How a Small Binder Meets an Acidic Surface on an SMI1/KNR4 Family Protein

The target here is an SMI1/KNR4 family protein from Pseudoalteromonas, and the sequence used may be a single domain of it. The binder is a minibinder of 63 residues. Substitutions are tried in rounds, each made on the best design so far, which is called the parent. Both the structures and the outcomes come from computation: binding is estimated from predicted interfaces, and nothing has been measured.

Target sequence: MEIRNSYPKLSTKKILEKFSLYGLTPPKEYTNFLEKYNGGYPEVECEYVDKEDDEYTIPLDCFYGISDTDTSISIFARRGFLSGSLPNQLLPIAGDGIGNEICLGVEGEFFGKVYFWNKDGEAQSQEEVNFSNVELITDSFDLFLLSLTPI
Starting binder sequence: MSKRSVIEVKDEEEVEEVKREILREIPNAVIYRKQFSPNTVLLYVKKKGSPFMRYLRFQVRFR

Folding the sequences together gives this model.
């Protein structure tokens, strides 16, 4: 996979330090991906396709990355923006270009799994945040990458 | 209408006809449009509030 317009490369140590500021430890496979590509836009447009139900798709617009100076595709800037709508157990890691979020589980039973969060059902306040607009899509980040298909 | 075939249209009015056909088949559909190339757009279709959170994708090409 070729990815363009990544943020400046970060070492594994810097990635882990950034996550620890938010009380998080990322899955190893996602850390490895971020080290290779610190966010950015796939050169070949692709979509997630479930092998068992290939009529439906989730488009992939971009992966988010780590930046202290740019917020346009920043993981933690995006998480902060969505704090009243997105469950705290989910970290936004990619966008579909339509306003929904592809997320990585970062706590408890969600840890390491990839989810799709649909903006259309978003809560209007933190007290209303729930999982009715969240779908599990893969059991790991590497499985998510393996399920990406060129359009 | 097949998700995998390219739907060829002459102009924007024919795109609207494609959308109307989709809405006849899926009355509660929400349709999002995304530019794919200079002469091709993608229509992403889902039923609002459906257990299916994902999209049907249609590729529409201007002739």
């Amino acid at each position: 996979m070729e990815i363009r317009n990544s943020y400046p490369k970060l070492s594994t140590k810097k990635i882990l330090e950034k996550f620890s500021l938010y009380g998080l430890t990322p899955p190893k496979e996602y850390t490895n991906f971020l080290e290779k590509y610190n966010g950015g836009y796939p050169e070949v447009e692709c979509e997630y396709v479930d092998k068992e139900d290939d009529e439906y798709t989730i488009p992939l617009d971009c992966f988010y990355g780590i930046s202290d100076t740019d917020t346009s595709i920043s993981i933690f800037a995006r998480r902060g923006f969505l704090s009243g709508s997105l469950p705290n157990q989910l970290l936004p890691i990619a966008g579909d270009g339509i306003g929904n979020e592809i997320c990585l589980g970062v706590e408890g039973e969600f840890f390491g799994k990839v989810y799709f969060w649909n903006k259309d059902g978003e809560a209007q306040s933190q007290e209303e945040v729930n999982f009715s607009n969240v779908e599990l899509i893969t059991d790991s980040f590497d499985l998510f990458l393996l399920s990406l298909t060129p359009i | 209408m097949s998700k995998r075939s390219v739907i060829e249209v002459k102009d924007e009015e024919e795109v609207e006809e494609v959308k109307r056909e989709i809405l006849r088949e899926i009355p509660n559909a929400v349709i999002y449009r995304k530019q794919f190339s200079p002469n091709t757009v993608l229509l992403y279709v889902k039923k609002k509030g459906s257990p299916f959170m994902r999209y049907l994708r249609f590729q529409v090409r201007f002739r």

In its predicted pose, the starting design lays strands and nearby loops against a target surface rich in acidic residues. Binder Y55, on strand 4, pairs backbone to backbone with target T57, and its ring rests on P59 and I98 while it also hydrogen-bonds to N100. Basic binder side chains surround this center. K34 forms a salt bridge with target D61, K46 with D120, R57 with E47, and R54 with both D50 and E135. K3 reaches the backbone of D54. Less polar contacts fill the gaps: F36 and L42 lie against target I151, Y44 against P59 and I98, L56 against E55 and Y56, and M53 against N118, N133 and E135.

The first round makes the substitution F36D. F36 sits on strand 2 of the binder, where its ring contacts target E45 and I151. With aspartate there, the modelled interface deteriorates, and the parent stays. The new side chain has no reliably predicted placement, so its contacts cannot be read. A likely reason is charge: aspartate puts a negative group near the acidic E45 and gives up a greasy surface beside I151.

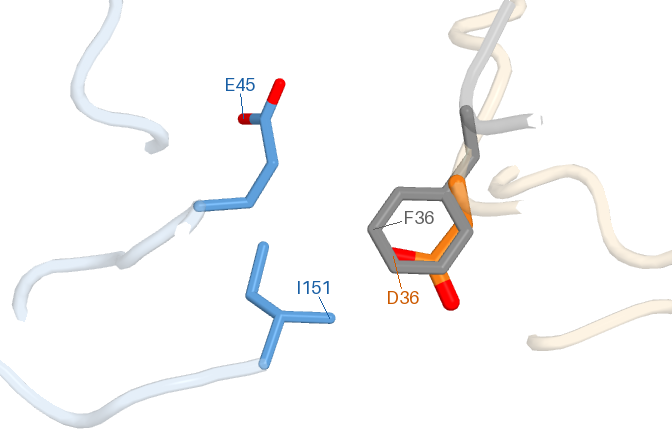
Close-up of F36D, with the old side chain in gray, the new one in orange, and target residues E45 and I151 in blue. Dashes in these pictures mark polar contacts in a single prediction; some don't hold up in repeat predictions, and the text doesn't count them.

The second round makes R57Q. R57, on strand 4, lies along target E47 and forms a salt bridge with it. Predicted affinity falls, and the parent is kept. The model does not place Q57 with confidence. Glutamine is polar but uncharged, so the loss of the ionic pairing with E47 probably matters.

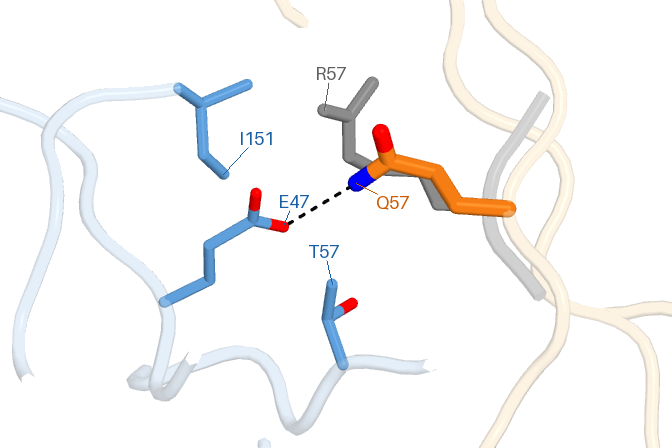
Close-up of R57Q, with target residues E47, T57 and I151.

The third round combines F36H and K46R. F36 touches E45 and I151, as before, while K46 on strand 3 hydrogen-bonds to target N118 and forms a salt bridge with D120. This time the modelled interface improves, and the double variant becomes the parent. H36 still packs against E45 and I151 and adds a hydrogen bond to E45. R46 keeps the salt bridge with D120 but not the bond to N118. Histidine, both aromatic and polar, plausibly suits a spot between an acid and a greasy residue, though the round cannot divide the gain between its two substitutions.

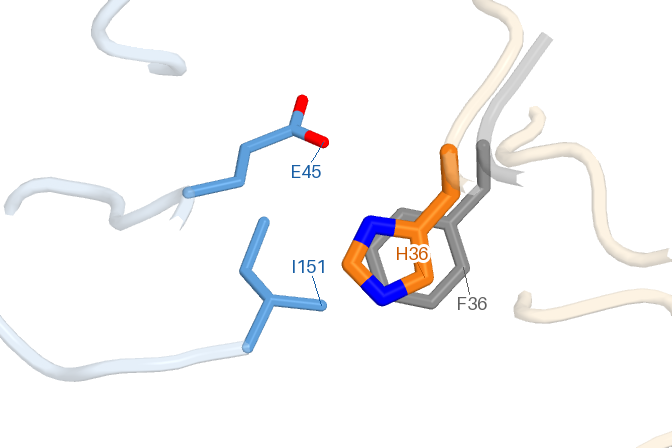
Close-up of F36H, with target residues E45 and I151.

The fourth round makes K3E, in a loop near the start of the binder. K3 hydrogen-bonds to the backbone of target D54 and packs against E55. Predicted affinity hardly moves, and the parent remains. E3 makes no lasting contact with the target, but binder R4 now bonds to the backbone of D54 and Y32 to K119. These replacements may offset what K3 gave.

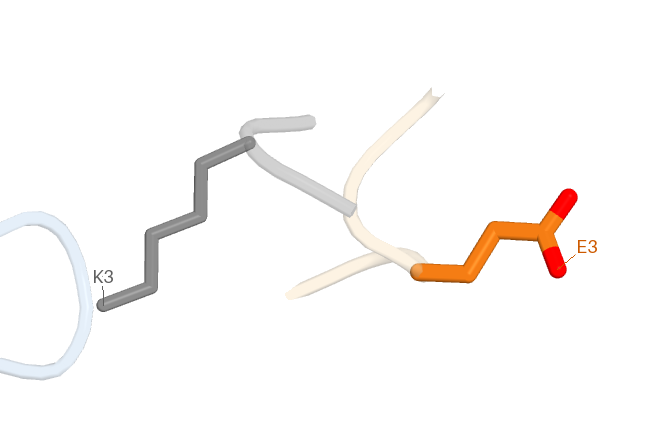
Close-up of K3E, with the old binder laid onto the new pose and no target residue close enough to be drawn.

The fifth round pairs L56I with R57Y, neighbors on strand 4. L56 packs against target E55 and Y56; R57 packs against E47 and I151 and holds its salt bridge with E47. The modelled interface deteriorates sharply, so the parent stands. Neither new side chain is placed reliably. Tyrosine cannot supply arginine's positive charge opposite E47, which may contribute, but the share owed to isoleucine is unknown.

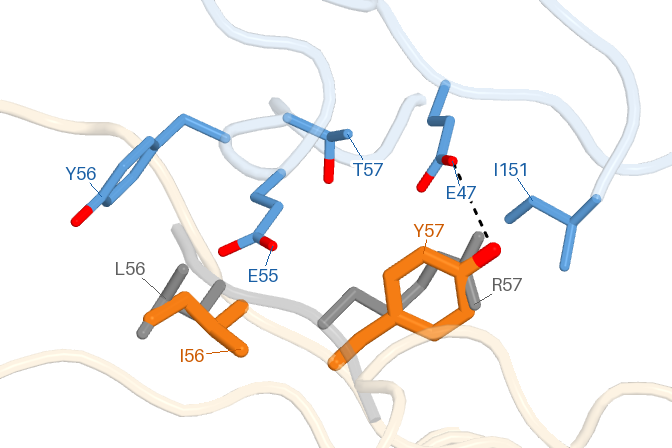
Close-up of L56I and R57Y, with target residues E47, E55, Y56, T57 and I151.

The sixth round makes L42R on strand 3. L42 packs against target I151. Predicted affinity falls and the parent is retained. No dependable position emerges for R42. The probable trouble is polarity, since a charged side chain is a poor partner for the hydrophobic I151.

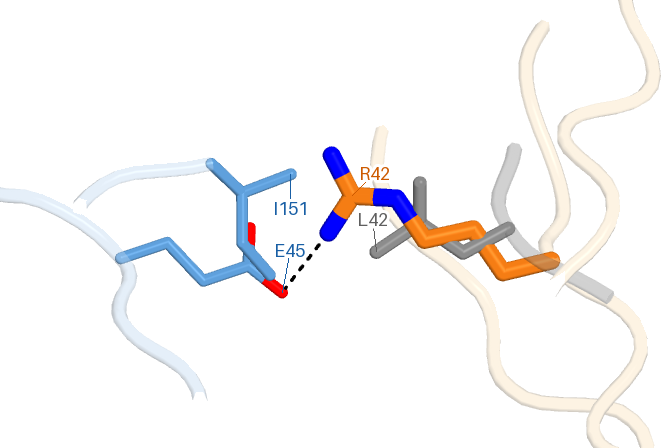
Close-up of L42R, with target residues E45 and I151.

The seventh round makes R54K, a swap of one basic residue for another. In the parent, R54 forms salt bridges with target D50 and E135 and packs against Y56 and I58. The modelled interface deteriorates, and the parent holds its place. Yet K54 keeps both salt bridges and both packing contacts, and adds packing against Y48 and D50. Elsewhere, R57 loses its contact with I151. The listed contacts at position 54 do not account for the decline.

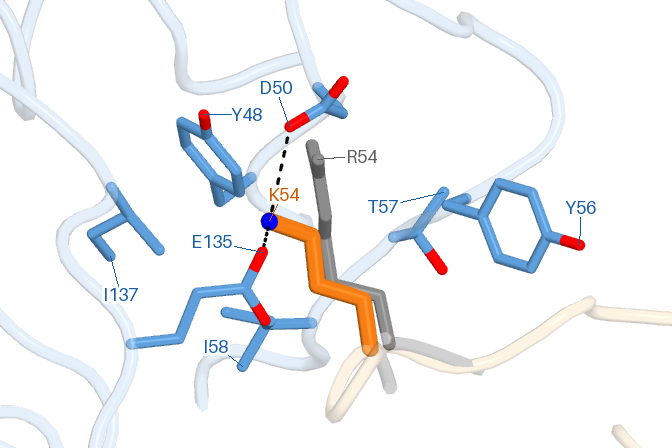
Close-up of R54K, with target residues Y48, D50, Y56, T57, I58, E135 and I137.

The eighth round makes M53L, in the loop before strand 4. In the parent, M53 only grazes target F116, N118 and E135. Predicted affinity rises, and this variant becomes the parent. L53 packs against F116, N118, N133 and V134, and its backbone hydrogen-bonds to N118. Binder R4 gains a bond to the backbone of D54 and Y55 one to N118, while R46 drops its salt bridge with D120 and Y55 its packing on F116. Fuller hydrophobic contact from leucine is a reasonable explanation.

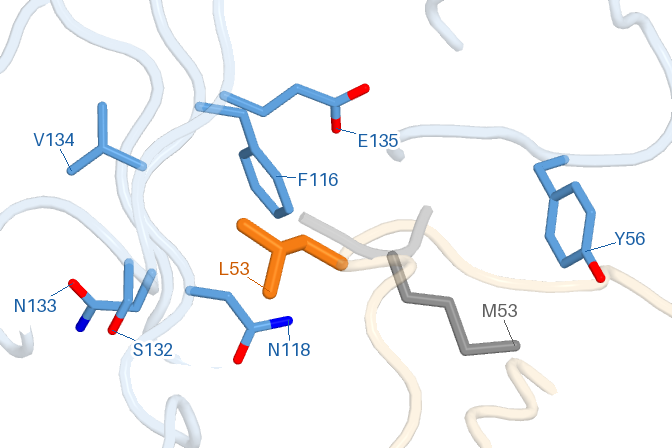
Close-up of M53L, with target residues Y56, F116, N118, S132, N133, V134 and E135.

The ninth round makes L56N. L56 lies against target E55 and Y56. The modelled interface deteriorates and the parent carries on. N56 still packs against Y56 and now hydrogen-bonds to the backbone of E55; R46 regains its salt bridge with D120, but Y55 loses its bond to N118. The new polar contacts apparently do not repay the loss of leucine's hydrophobic surface.

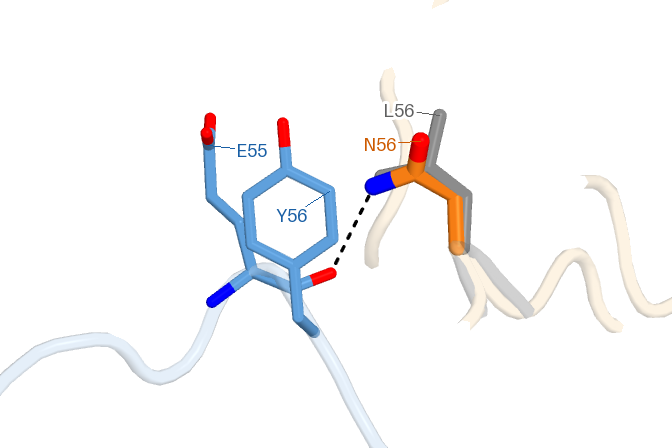
Close-up of L56N, with target residues E55 and Y56.

The tenth round makes L23K on helix 1, where L23 has no lasting contact with the target. Predicted affinity is essentially unchanged, and the parent stays. K23 does not reach the target either, which fits the flat result.

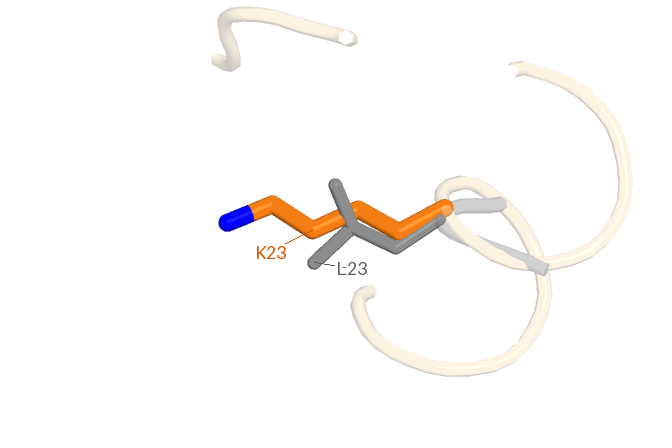
Close-up of L23K, with no target residue close enough to be drawn.

The eleventh round joins K34R and L53F. K34 forms salt bridges with target E45 and D61. L53 packs against F116, N118, N133 and V134, with its backbone bonded to N118. The modelled interface deteriorates, leaving the parent in place. R34 keeps the pairing with E45 and bonds to the backbone of D96, but loses D61. F53 packs widely, adding S132, yet its backbone bond to N118 is gone. Y55 also loses its bond to N118, though it packs on P59 and F116, and R54 packs on E135. The lost charge pairing with D61 may hurt, but the two substitutions cannot be separated.

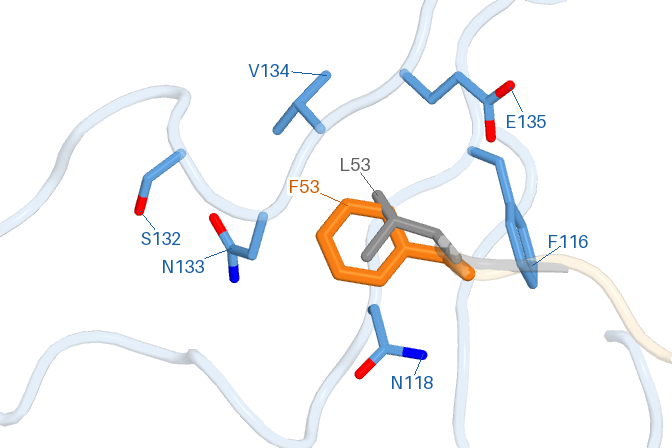
Close-up of L53F, with target residues F116, N118, S132, N133, V134 and E135.

The twelfth round makes Y32H on strand 2. Y32 packs against target I98 and hydrogen-bonds to K119 and D120. Predicted affinity stays about level, and the parent is unchanged. H32 keeps the packing on I98 but neither hydrogen bond. Another aromatic ring seems able to serve here, and the two bonds appear to add little.

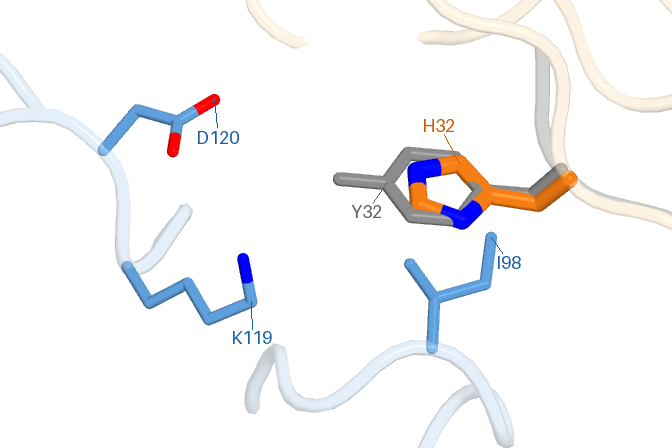
Close-up of Y32H, with target residues I98, K119 and D120.

The thirteenth round makes L56P, again at the residue packed against target E55 and Y56. The modelled interface deteriorates badly, and the parent remains. P56 has no trustworthy placement. Proline's rigid ring generally fits poorly within a strand, which probably explains much of the damage.

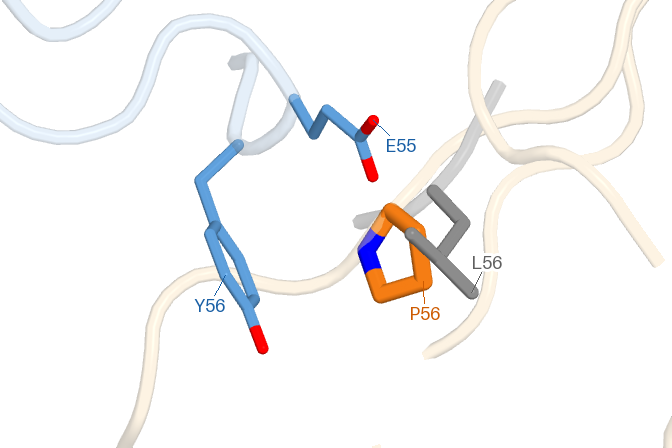
Close-up of L56P, with target residues E55 and Y56.

The fourteenth round makes R4K. R4 forms a salt bridge with target E47 and hydrogen-bonds to the backbone of D54. Predicted affinity barely shifts, so the parent is kept. K4 makes no lasting contact, while K34 adds packing on E45. Perhaps R4 is dispensable because R57 also pairs with E47.

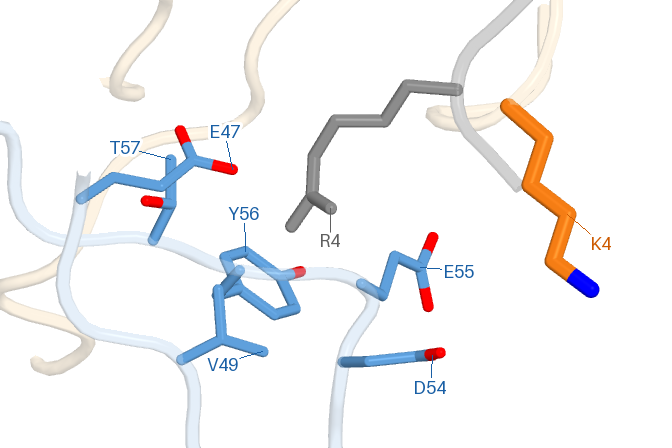
Close-up of R4K, with target residues E47, V49, D54, E55, Y56 and T57.

The fifteenth round combines Y55T and R57L. Y55 pairs through its backbone with target T57, packs on I98, and hydrogen-bonds to N100 and N118. R57 packs on E47 and I151 and forms its salt bridge with E47. Predicted affinity falls steeply, and the parent survives. Neither replacement is placed with confidence. Together they remove a large aromatic ring and a positive charge, a likely cause, though the round does not show which loss weighs more.

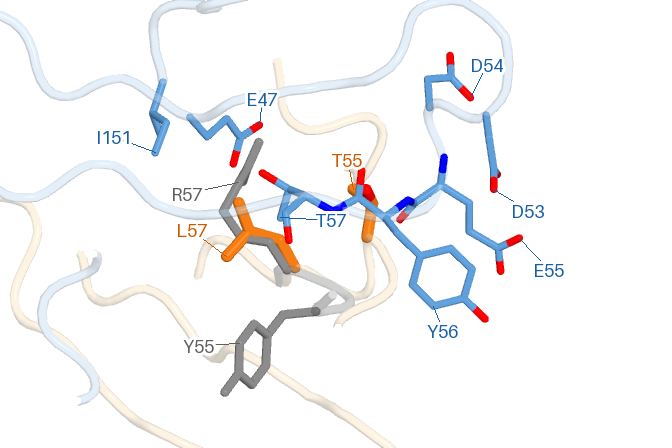
Close-up of Y55T and R57L, the variant laid onto the earlier design's pose, with target residues E47, D53, D54, E55, Y56, T57 and I151.

The sixteenth round makes K34A. K34 holds salt bridges with target E45 and D61. The modelled interface deteriorates and the parent is retained. A34 touches nothing lastingly, although R46 recovers packing and a salt bridge with D120. Alanine has no charge to offer the two acids, and the recovery at R46 evidently does not make up for that.

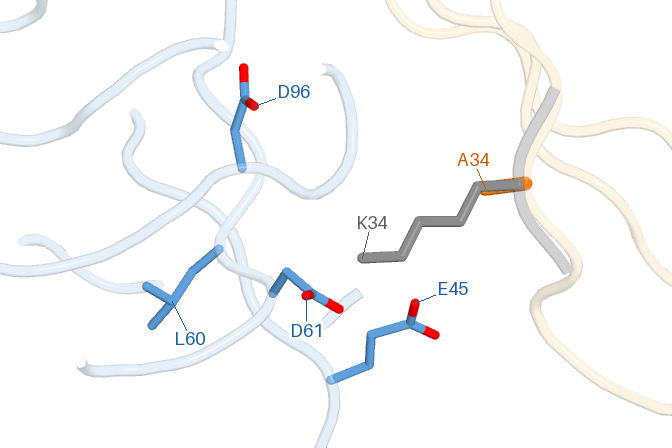
Close-up of K34A, with target residues E45, L60, D61 and D96.

The seventeenth round makes F52N, in the loop beside L53. F52 has no lasting contact with the target. The modelled interface improves, and the variant becomes the parent. N52 packs against target Y56. That added contact may help, and asparagine is also a more polar residue than phenylalanine for a loop position that was not packed against the target.

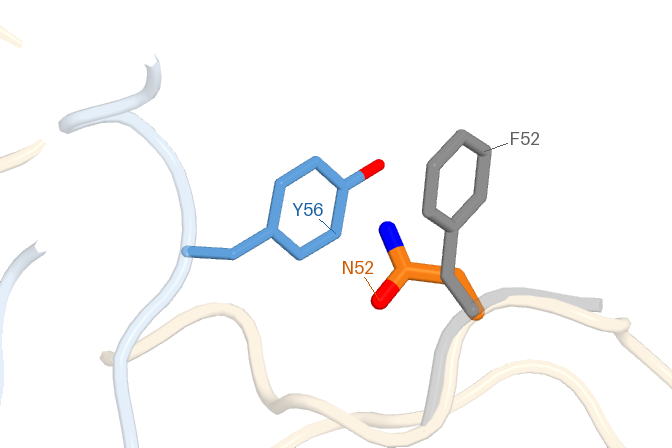
Close-up of F52N, with target residue Y56.

The eighteenth round pairs N52Q with L53M. N52 packs on target Y56; L53 packs on F116, N118, N133 and V134, with its backbone bonded to N118. Predicted affinity remains about the same, and the parent stays. Q52 still packs on Y56, and M53 keeps the backbone bond and all the packing except V134. The similar contacts fit the similar result, though opposing effects could also cancel.

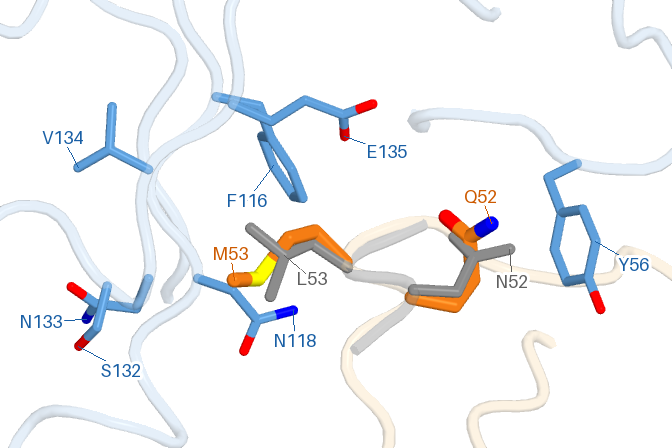
Close-up of N52Q and L53M, with target residues Y56, F116, N118, S132, N133, V134 and E135.

The best design overall is therefore the parent from the seventeenth round, carrying F36H, K46R, F52N and M53L. Its predicted affinity is far above that of the starting design, and its modelled pose is confident.

Final binder sequence: MSKRSVIEVKDEEEVEEVKREILREIPNAVIYRKQHSPNTVLLYVRKKGSPNLRYLRFQVRFR

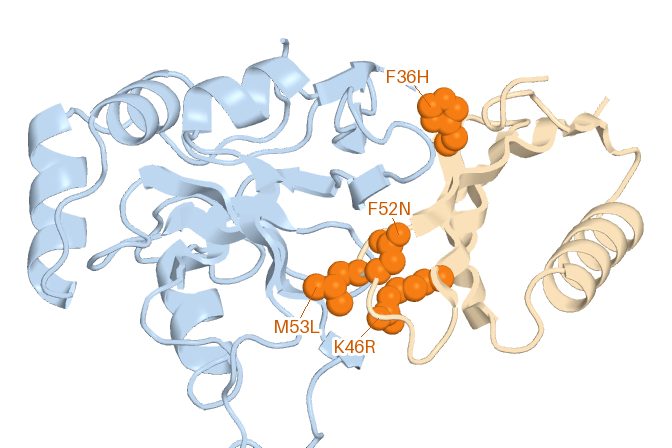
The whole final complex, with the target in pale blue, the binder in pale orange, and the side chains that differ from the start as orange spheres.

Taken together, the predictions favor a binder that answers this target's acids with well-placed positive charge. Position 57 calls for arginine opposite E47: glutamine alone is worse, and tyrosine and leucine are each part of much worse pairs. Position 34 favors lysine between E45 and D61, since alanine is worse; arginine also appears in a worse variant, but alongside another substitution. Position 54 favors arginine over lysine near E135, for reasons the contacts leave open. Not every basic residue counts equally, because changes at K3 and R4 cost almost nothing.

Between the charges, the target wants hydrophobic and aromatic surface. Leucine suits position 42 against I151, and position 56 against E55 and Y56, where asparagine and especially proline are best avoided. Position 55 probably needs its tyrosine, though threonine was tried only together with a change at 57. At position 36, beside E45 and I151, aspartate is disfavored, while histidine belongs to an improved pair whose credit is shared with K46R. An aromatic ring against I98 serves at position 32, whether tyrosine or histidine.

In the loop, leucine at 53 improves on methionine when tested alone, but methionine does about as well when glutamine sits at 52, so that preference is modest. Position 52 favors asparagine over phenylalanine, with glutamine perhaps equivalent. The broad lesson is to keep positive charge facing the acids and hydrophobic surface facing I151 and Y56, and to avoid bringing negative charge near E45.